# Fitting a minibinder to a threonyl-tRNA synthetase editing domain

An exposed β-strand poses a chemical problem: a partner must replace the water around its backbone with hydrogen bonds while fitting the greasy and charged side chains nearby. Here that strand belongs to a threonyl-tRNA synthetase editing domain-containing protein from the Microgenomates group, and the partner is a 71-residue minibinder. All structures and binding outcomes below come from computation, not experiment.

Target: MKGLIWNCKTVAWKNGEKLYKKKNNCLLVYICCESGDKGKQIKQTVRRIIQLNNKRYNKNKVIIFPFAHLSNNIMPGHHAKEIMLNISEMLQRTSSVSVMDFNVSKEVKIHLLPENKDVSYFSY

Starting binder: MTARERARRLLRELEEIAARIEERSPRRPGPLRIRVDYESPPDDPDRYYVYVYIKVYDPSDNDRDPLPLSE

In silico complex, binder last:
């Protein structure tokens, strides 16, 4: 499992021709599910997001961005969706979670304040 | 390090991430476009914002608009 964790001022996203959804002061989490990902990778990913949030960002909003462009060994989209929804469910214990639509074209606008270490990468 | 220098470092890091993603995309999906800009907002000239614009096309999507060729 690979991903990015971005500490954002603002994230706006839409699928196709719909209106933009917008969140302020949030974590944007890119998730790429890889072949062989299972409960271990899910737990490590959730732990990493919670740890970064507790130690550094203190954000109560998380946006999950399904983003298969991070790996050469991607999982089939149906299984990847199930894994990302499990991650979302576990994070909902401590955060407001939004999940971007799966299997649709998307436009994402991201505003960062480069005042801190605002970008993290993970690979589990 | 100044706010400008931090913004310039973040911009470089994001451009490197974007370049790696575009080069290594395994699916050859419909076009992926990442653009990274950096600017001072009009209402806070002492700050620098980094803007990332991502356009992702999914072949299974009913949206048939191609990536603009004029950029």
């Amino acid at each position: 499992m690979k991903g990015l964790i971005w500490n954002c001022k603002t994230v706006a996203w839409k699928n196709g021709e719909k209106l933009y959804k917008k969140k302020n002061n949030c974590l944007l989490v890119y998730i790429c599910c890889e072949s062989g990902d299972k409960g271990k990778q899910i737990k490590q990913t959730v732990r990493r997001i919670i740890q970064l949030n507790n130690k550094r960002y203190n954000k109560n909003k998380v946006i999950i961005f399904p983003f298969a462009h991070l790996s050469n060994n991607i999982m089939p989209g149906h299984h990847a969706k199930e894994i990302m929804l499990n991650i979302s469910e576990m994070l909902q214990r401590t955060s407001s979670v939004s999940v971007m639509d799966f299997n649709v074209s998307k436009e994402v606008k991201i505003h960062l304040l480069p005042e801190n270490k605002d970008v993290s990468y993970f690979s589990y | 390090m100044t706010a400008r220098e931090r913004a310039r470092r973040l911009l470089r890091e994001l451009e490197e991430i974007a370049a790696r993603i575009e080069e290594r995309s395994p699916r050859r999906p419909g076009p992926l476009r990442i653009r990274v800009d950096y600017e001072s907002p009009p209402d806070d000239p002492d700050r620098y914002y980094v803007y990332v614009y991502i356009k992702v096309y999914d072949p299974s999507d009913n949206d048939r608009d191609p990536l603009p060729l004029s950029e």

The binder's second strand pairs with the target's through backbone hydrogen bonds: Val50 to target Leu112, Val52 to Ile110, Ile54 to Val108 and Val56 to Lys106. Its helix lies against target Trp6, Leu112 and Pro114, while its first strand and a loop meet Phe67 and His69. Each variant is made from, and compared with, the best design so far, called the template.

## 1. S25P

The S25P variant shows poorer predicted binding. Binder loop residue Ser25 grazes target His69, whereas proline makes no lasting contact. Elsewhere, binder Leu10 gains target Val119, and Asp61 loses a hydrogen bond to target Ser105. Proline's ring may restrict the loop unfavorably.

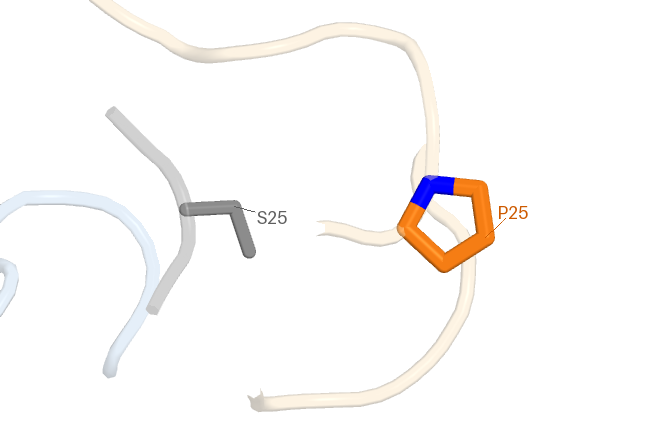
S25P, with the old binder overlaid and no target residue near enough to draw; close-ups show old side chains gray, new ones orange and target residues blue. Dashes in these pictures mark polar contacts in a single prediction; the text counts only contacts that most of the models share.

## 2. S25A

For S25A, predicted binding is far stronger than the template's. Alanine brushes target His69 just as serine does, so the contacts do not explain the gain. This variant becomes the template.

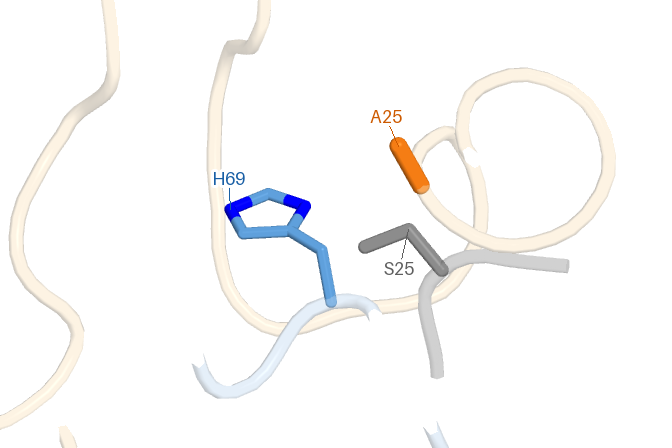
S25A beside target His69.

## 3. I21S and L32K

With I21S and L32K, predicted affinity is far lower. In the template, binder loop residue Ile21 rests against target Phe67 and Leu70, and first-strand Leu32 against Phe67 and His69. The variant cannot be placed reliably. A small polar group and a charge probably cover this greasy patch poorly, though their effects cannot be separated.

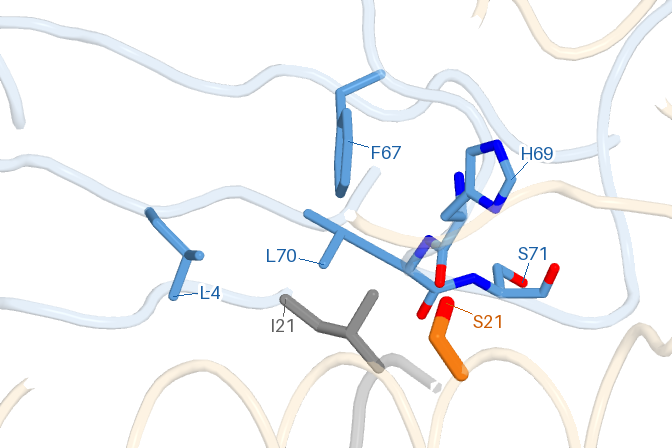
I21S on the earlier pose, with target Leu4, Phe67, His69, Leu70 and Ser71.

## 4. L32F and E71A

The L32F, E71A variant shows reduced binding in the model. Binder Phe32 keeps target His69 but loses leucine's contact with Phe67, while loop position 71 has no lasting contact either way. A flat ring may fit less well than branched leucine, although E71A could contribute.

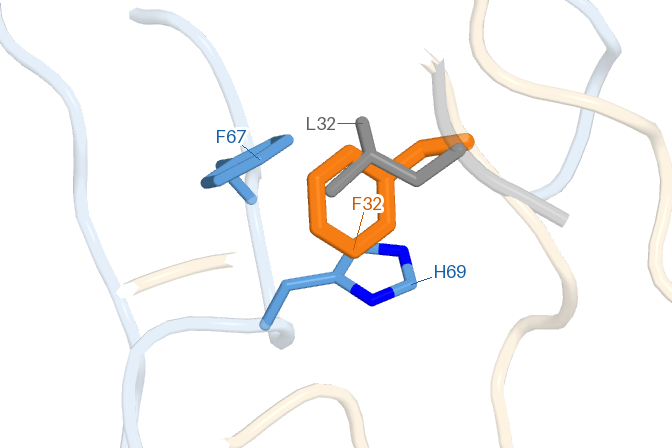
L32F with target Phe67 and His69.

## 5. L10N and D61F

Frankly, L10N with D61F looks like a large step backward in predicted binding. The template's helix residue Leu10 touches target Leu112, Pro114 and Asp118, and its loop residue Asp61 touches target Asn103. No dependable pose emerges for the variant. Asparagine may cover the nonpolar surface poorly, or phenylalanine may disturb the loop.

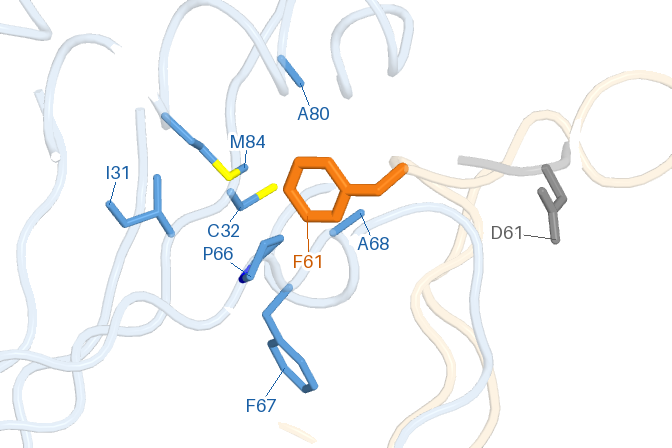
D61F on the earlier pose, with target residues including Pro66, Phe67 and Ala68.

## 6. A7Y and L14W

With A7Y and L14W, the complex is predicted to form far less readily. Both helix replacements add contact: binder Tyr7 rests on target Pro114, which alanine only skims, and Trp14 extends leucine's contact with target Trp6 to Leu112 and Val119. However, binder Tyr53 loses its hydrogen bond and packing with target Glu107. The extra bulk may strain the fit of the paired strands.

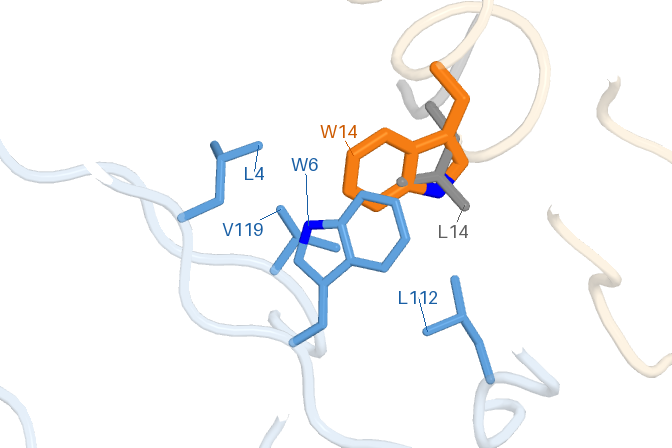
L14W among target Leu4, Trp6, Leu112 and Val119.

## 7. L14W and Y51S

The L14W, Y51S variant shows much poorer predicted binding. Binder Trp14 touches target Trp6, as leucine does. On the second strand, Ser51 trades tyrosine's packing against target His111 for a hydrogen bond. Tryptophan at 14 is the common suspect in this variant and the previous one, but neither isolates it.

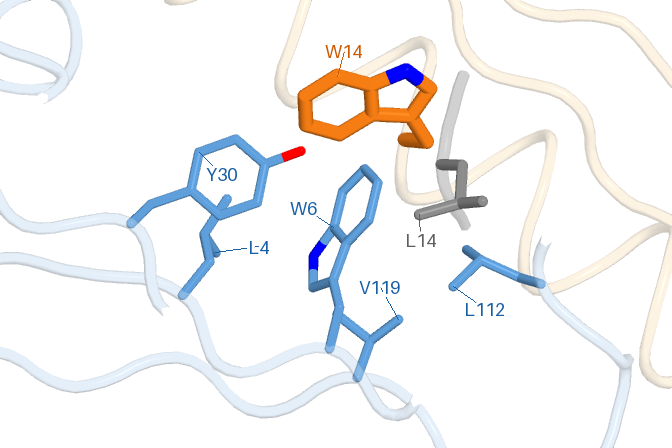
L14W with target Leu4, Trp6, Tyr30, Leu112 and Val119.

## 8. L32Q and I54F

For L32Q with I54F, computed binding is far weaker than the template's, and the pose is uncertain. Binder Leu32 normally covers target Phe67 and His69, while Ile54, within the paired strand, nestles against target Tyr30 and Phe65. Glutamine may be too polar, or phenylalanine too large. Every variant replacing Leu32 fares worse, though each carries a second replacement.

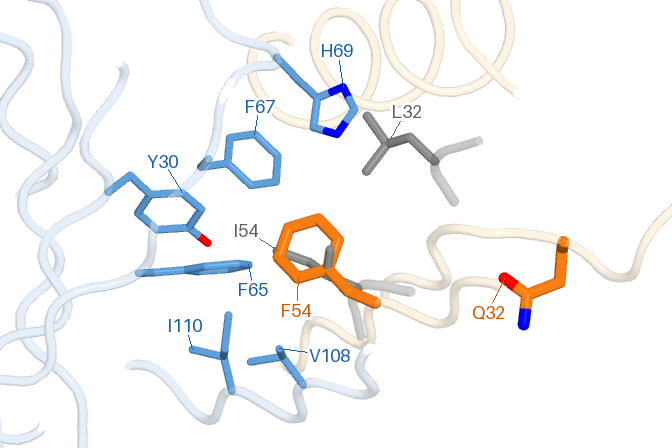
I54F and L32Q with target residues including Tyr30, Phe65, Phe67 and His69.

## 9. I17V and L69F

Predicted affinity is lower with I17V and L69F. Binder helix residue Ile17 lightly touches target Leu4 and Val119, but the shorter valine reaches only Leu4. Binder loop position 69 stays clear of the target, and Tyr53 again loses target Glu107. Trimming residue 17 may loosen the helix's fit, although L69F could also matter.

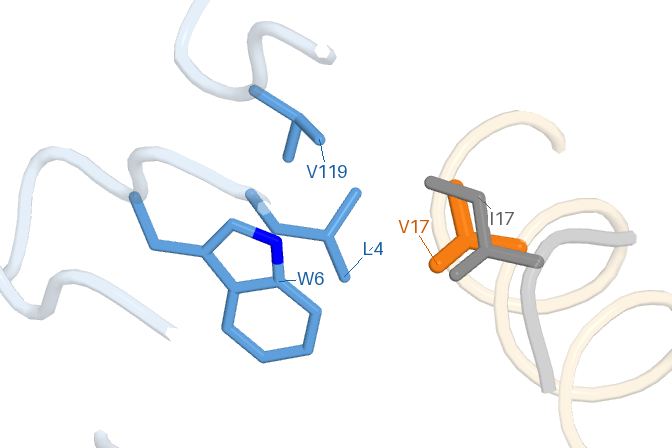
I17V near target Leu4, Trp6 and Val119.

## 10. A7L and Y49H

The A7L, Y49H variant shows improved binding in the model. Binder Leu7, like alanine, only skims target Pro114. On the second strand, His49 keeps tyrosine's packing with target His111 and Leu113, gives up Lys9, and adds a hydrogen bond to His111.

The helix also gains contacts, with Arg6 reaching target Pro114 and both Leu10 and Glu13 reaching Val119. Meanwhile, binder Ile21 loses target Leu70 and Tyr53 loses Glu107, so that loss alone is unlikely to explain the earlier declines. The new hydrogen bond and closer helix plausibly help, but neither replacement can take sole credit. Both join S25A in the template.

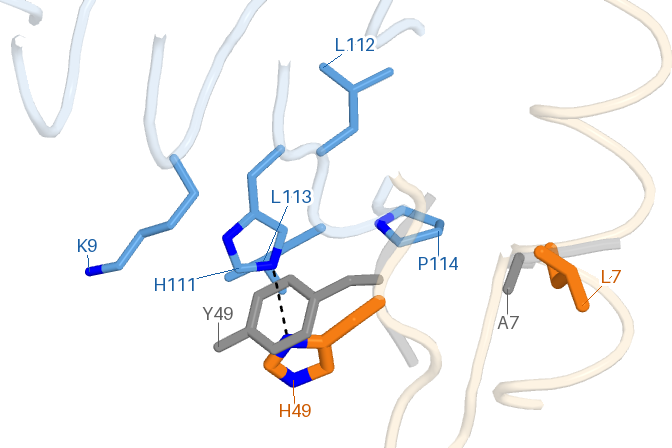
Y49H and A7L with target Lys9, His111, Leu112, Leu113 and Pro114.

## 11. N62Q

N62Q looks like a wash for predicted binding. Neither amide at this binder loop position holds a target contact. Nearby Ser60 loses its hydrogen bond to the backbone of target Asn103 at no apparent cost, and the template stays.

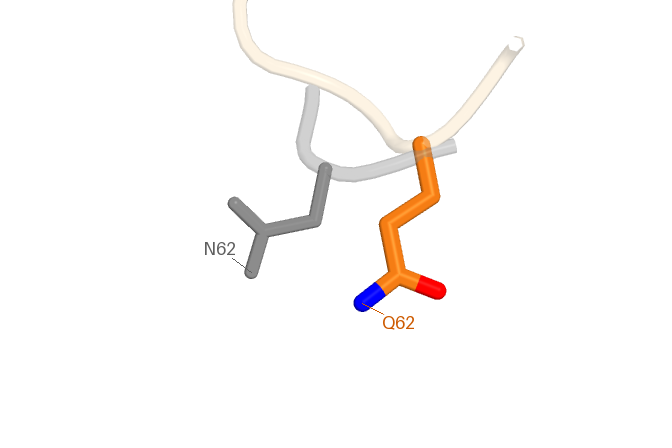
N62Q with the old binder overlaid and no target residue near enough to draw.

## 12. L10E and L67H

With L10E and L67H, the complex is expected to form far less readily. Binder Leu10 covers target Leu112, Pro114 and Val119, whereas glutamate keeps only Val119. Binder loop position 67 has no lasting contact in either form.

The pose shifts: binder Arg47 gains a salt bridge to target Glu115, but Arg6 loses Pro114 and Glu115, and Arg9 loses its hydrogen bond to Asn116. Together with the L10N variant, this suggests that position 10 needs a hydrophobic side chain, though neither tests it alone.

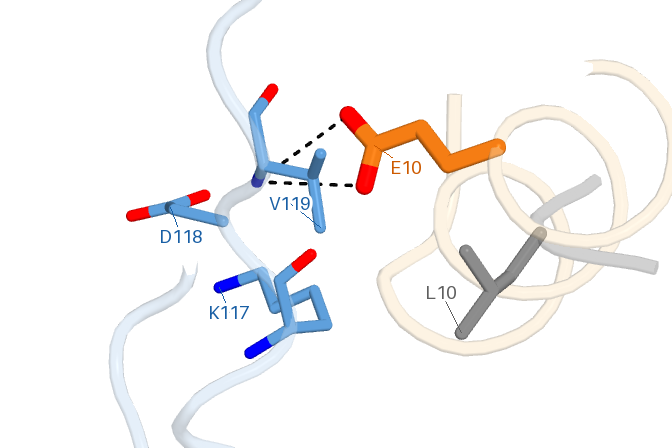
L10E with the old binder overlaid, near target Lys117, Asp118 and Val119.

## 13. Y51F

The Y51F variant shows essentially unchanged predicted binding. Binder Phe51 lies against target His111 just as tyrosine does, suggesting that the hydroxyl contributes little. The template keeps tyrosine.

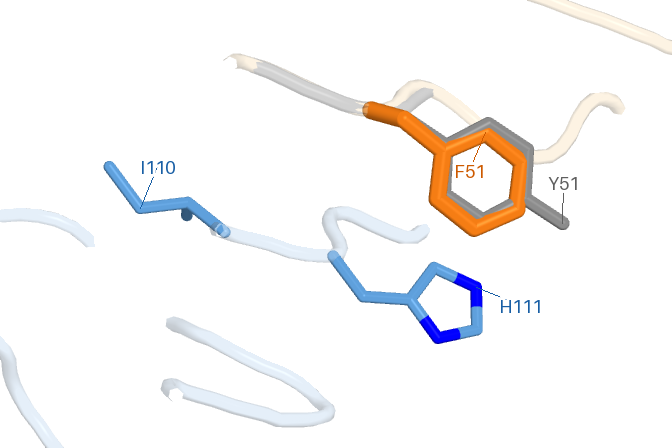
Y51F beside target Ile110 and His111.

## 14. R64Q

For R64Q, modelled binding is on par with the template's. Neither residue at this binder loop position engages the target steadily, which may explain why losing the charge matters little. The replacement is not kept.

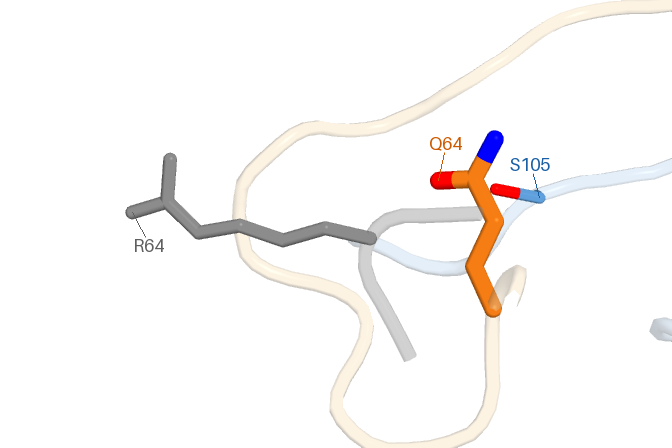
R64Q with the old binder overlaid, near target Ser105.

## 15. Y53E and K55S

Predicted affinity is similar with Y53E and K55S. On the binder's second strand, Glu53 touches target Lys109 as tyrosine does, and Ser55 swaps lysine's packing against target Glu107 for a hydrogen bond. These charged target neighbors appear to accept varied polar partners. The template stands.

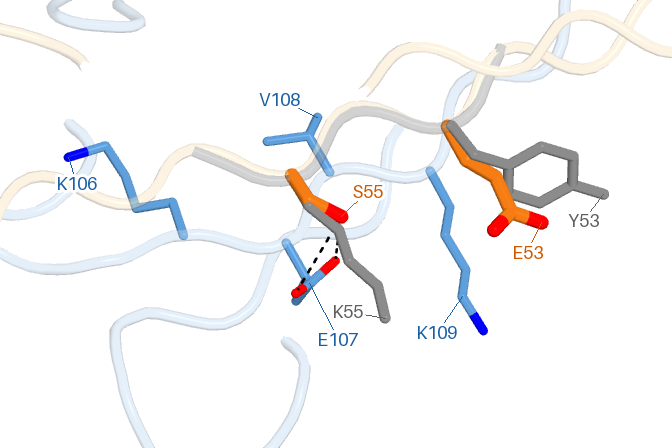
Y53E and K55S opposite target Lys106, Glu107, Val108 and Lys109.

## 16. Y51F and D61V

The Y51F, D61V variant shows about the same binding in the model. Binder Phe51 keeps target His111, while Val61 gives up aspartate's hydrogen bonds to target Ser105, including its backbone. Binder Glu22 gains a hydrogen bond to target Asn72. Since Y51F alone is neutral, Asp61's bonds seem dispensable or readily offset. Neither replacement is kept.

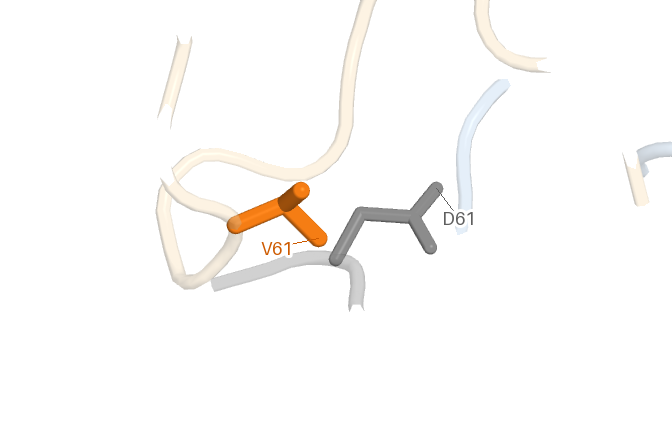
D61V with the old binder overlaid and no target residue near enough to draw.

## The resulting design

The best design is variant 10, carrying A7L, S25A and Y49H. It is predicted to bind far better than the starting binder, with a confidently modelled interface.

Final binder: MTARERLRRLLRELEEIAARIEERAPRRPGPLRIRVDYESPPDDPDRYHVYVYIKVYDPSDNDRDPLPLSE

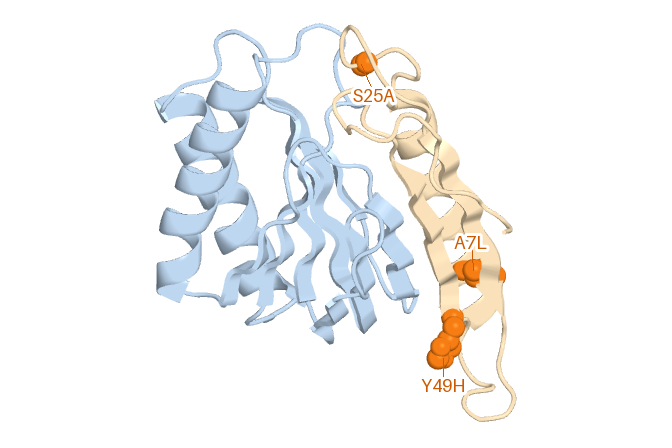
The final complex, with the target pale blue, the binder pale orange and side chains that differ from the start as orange spheres.

## What this target wants

The predictions favor strand pairing through binder Val50, Val52, Ile54 and Val56, surrounded by medium-sized hydrophobic side chains. Leu10, Leu14 and Ile17 cover the target surface formed by Leu4, Trp6, Leu112, Pro114 and Val119, while Ile21 and Leu32 cover Phe67. They also favor alanine at binder position 25, and His49, hydrogen-bonded to target His111, in combination with Leu7.

Either tyrosine or phenylalanine serves at binder position 51, and positions 53, 55, 61, 62 and 64 tolerate the replacements in the neutral variants. The predictions argue against proline at 25. Less certainly, because those replacements come in pairs, they disfavor polar or charged residues at 10, 21 and 32, larger rings at 14, 32 and 54, and a shorter side chain at 17.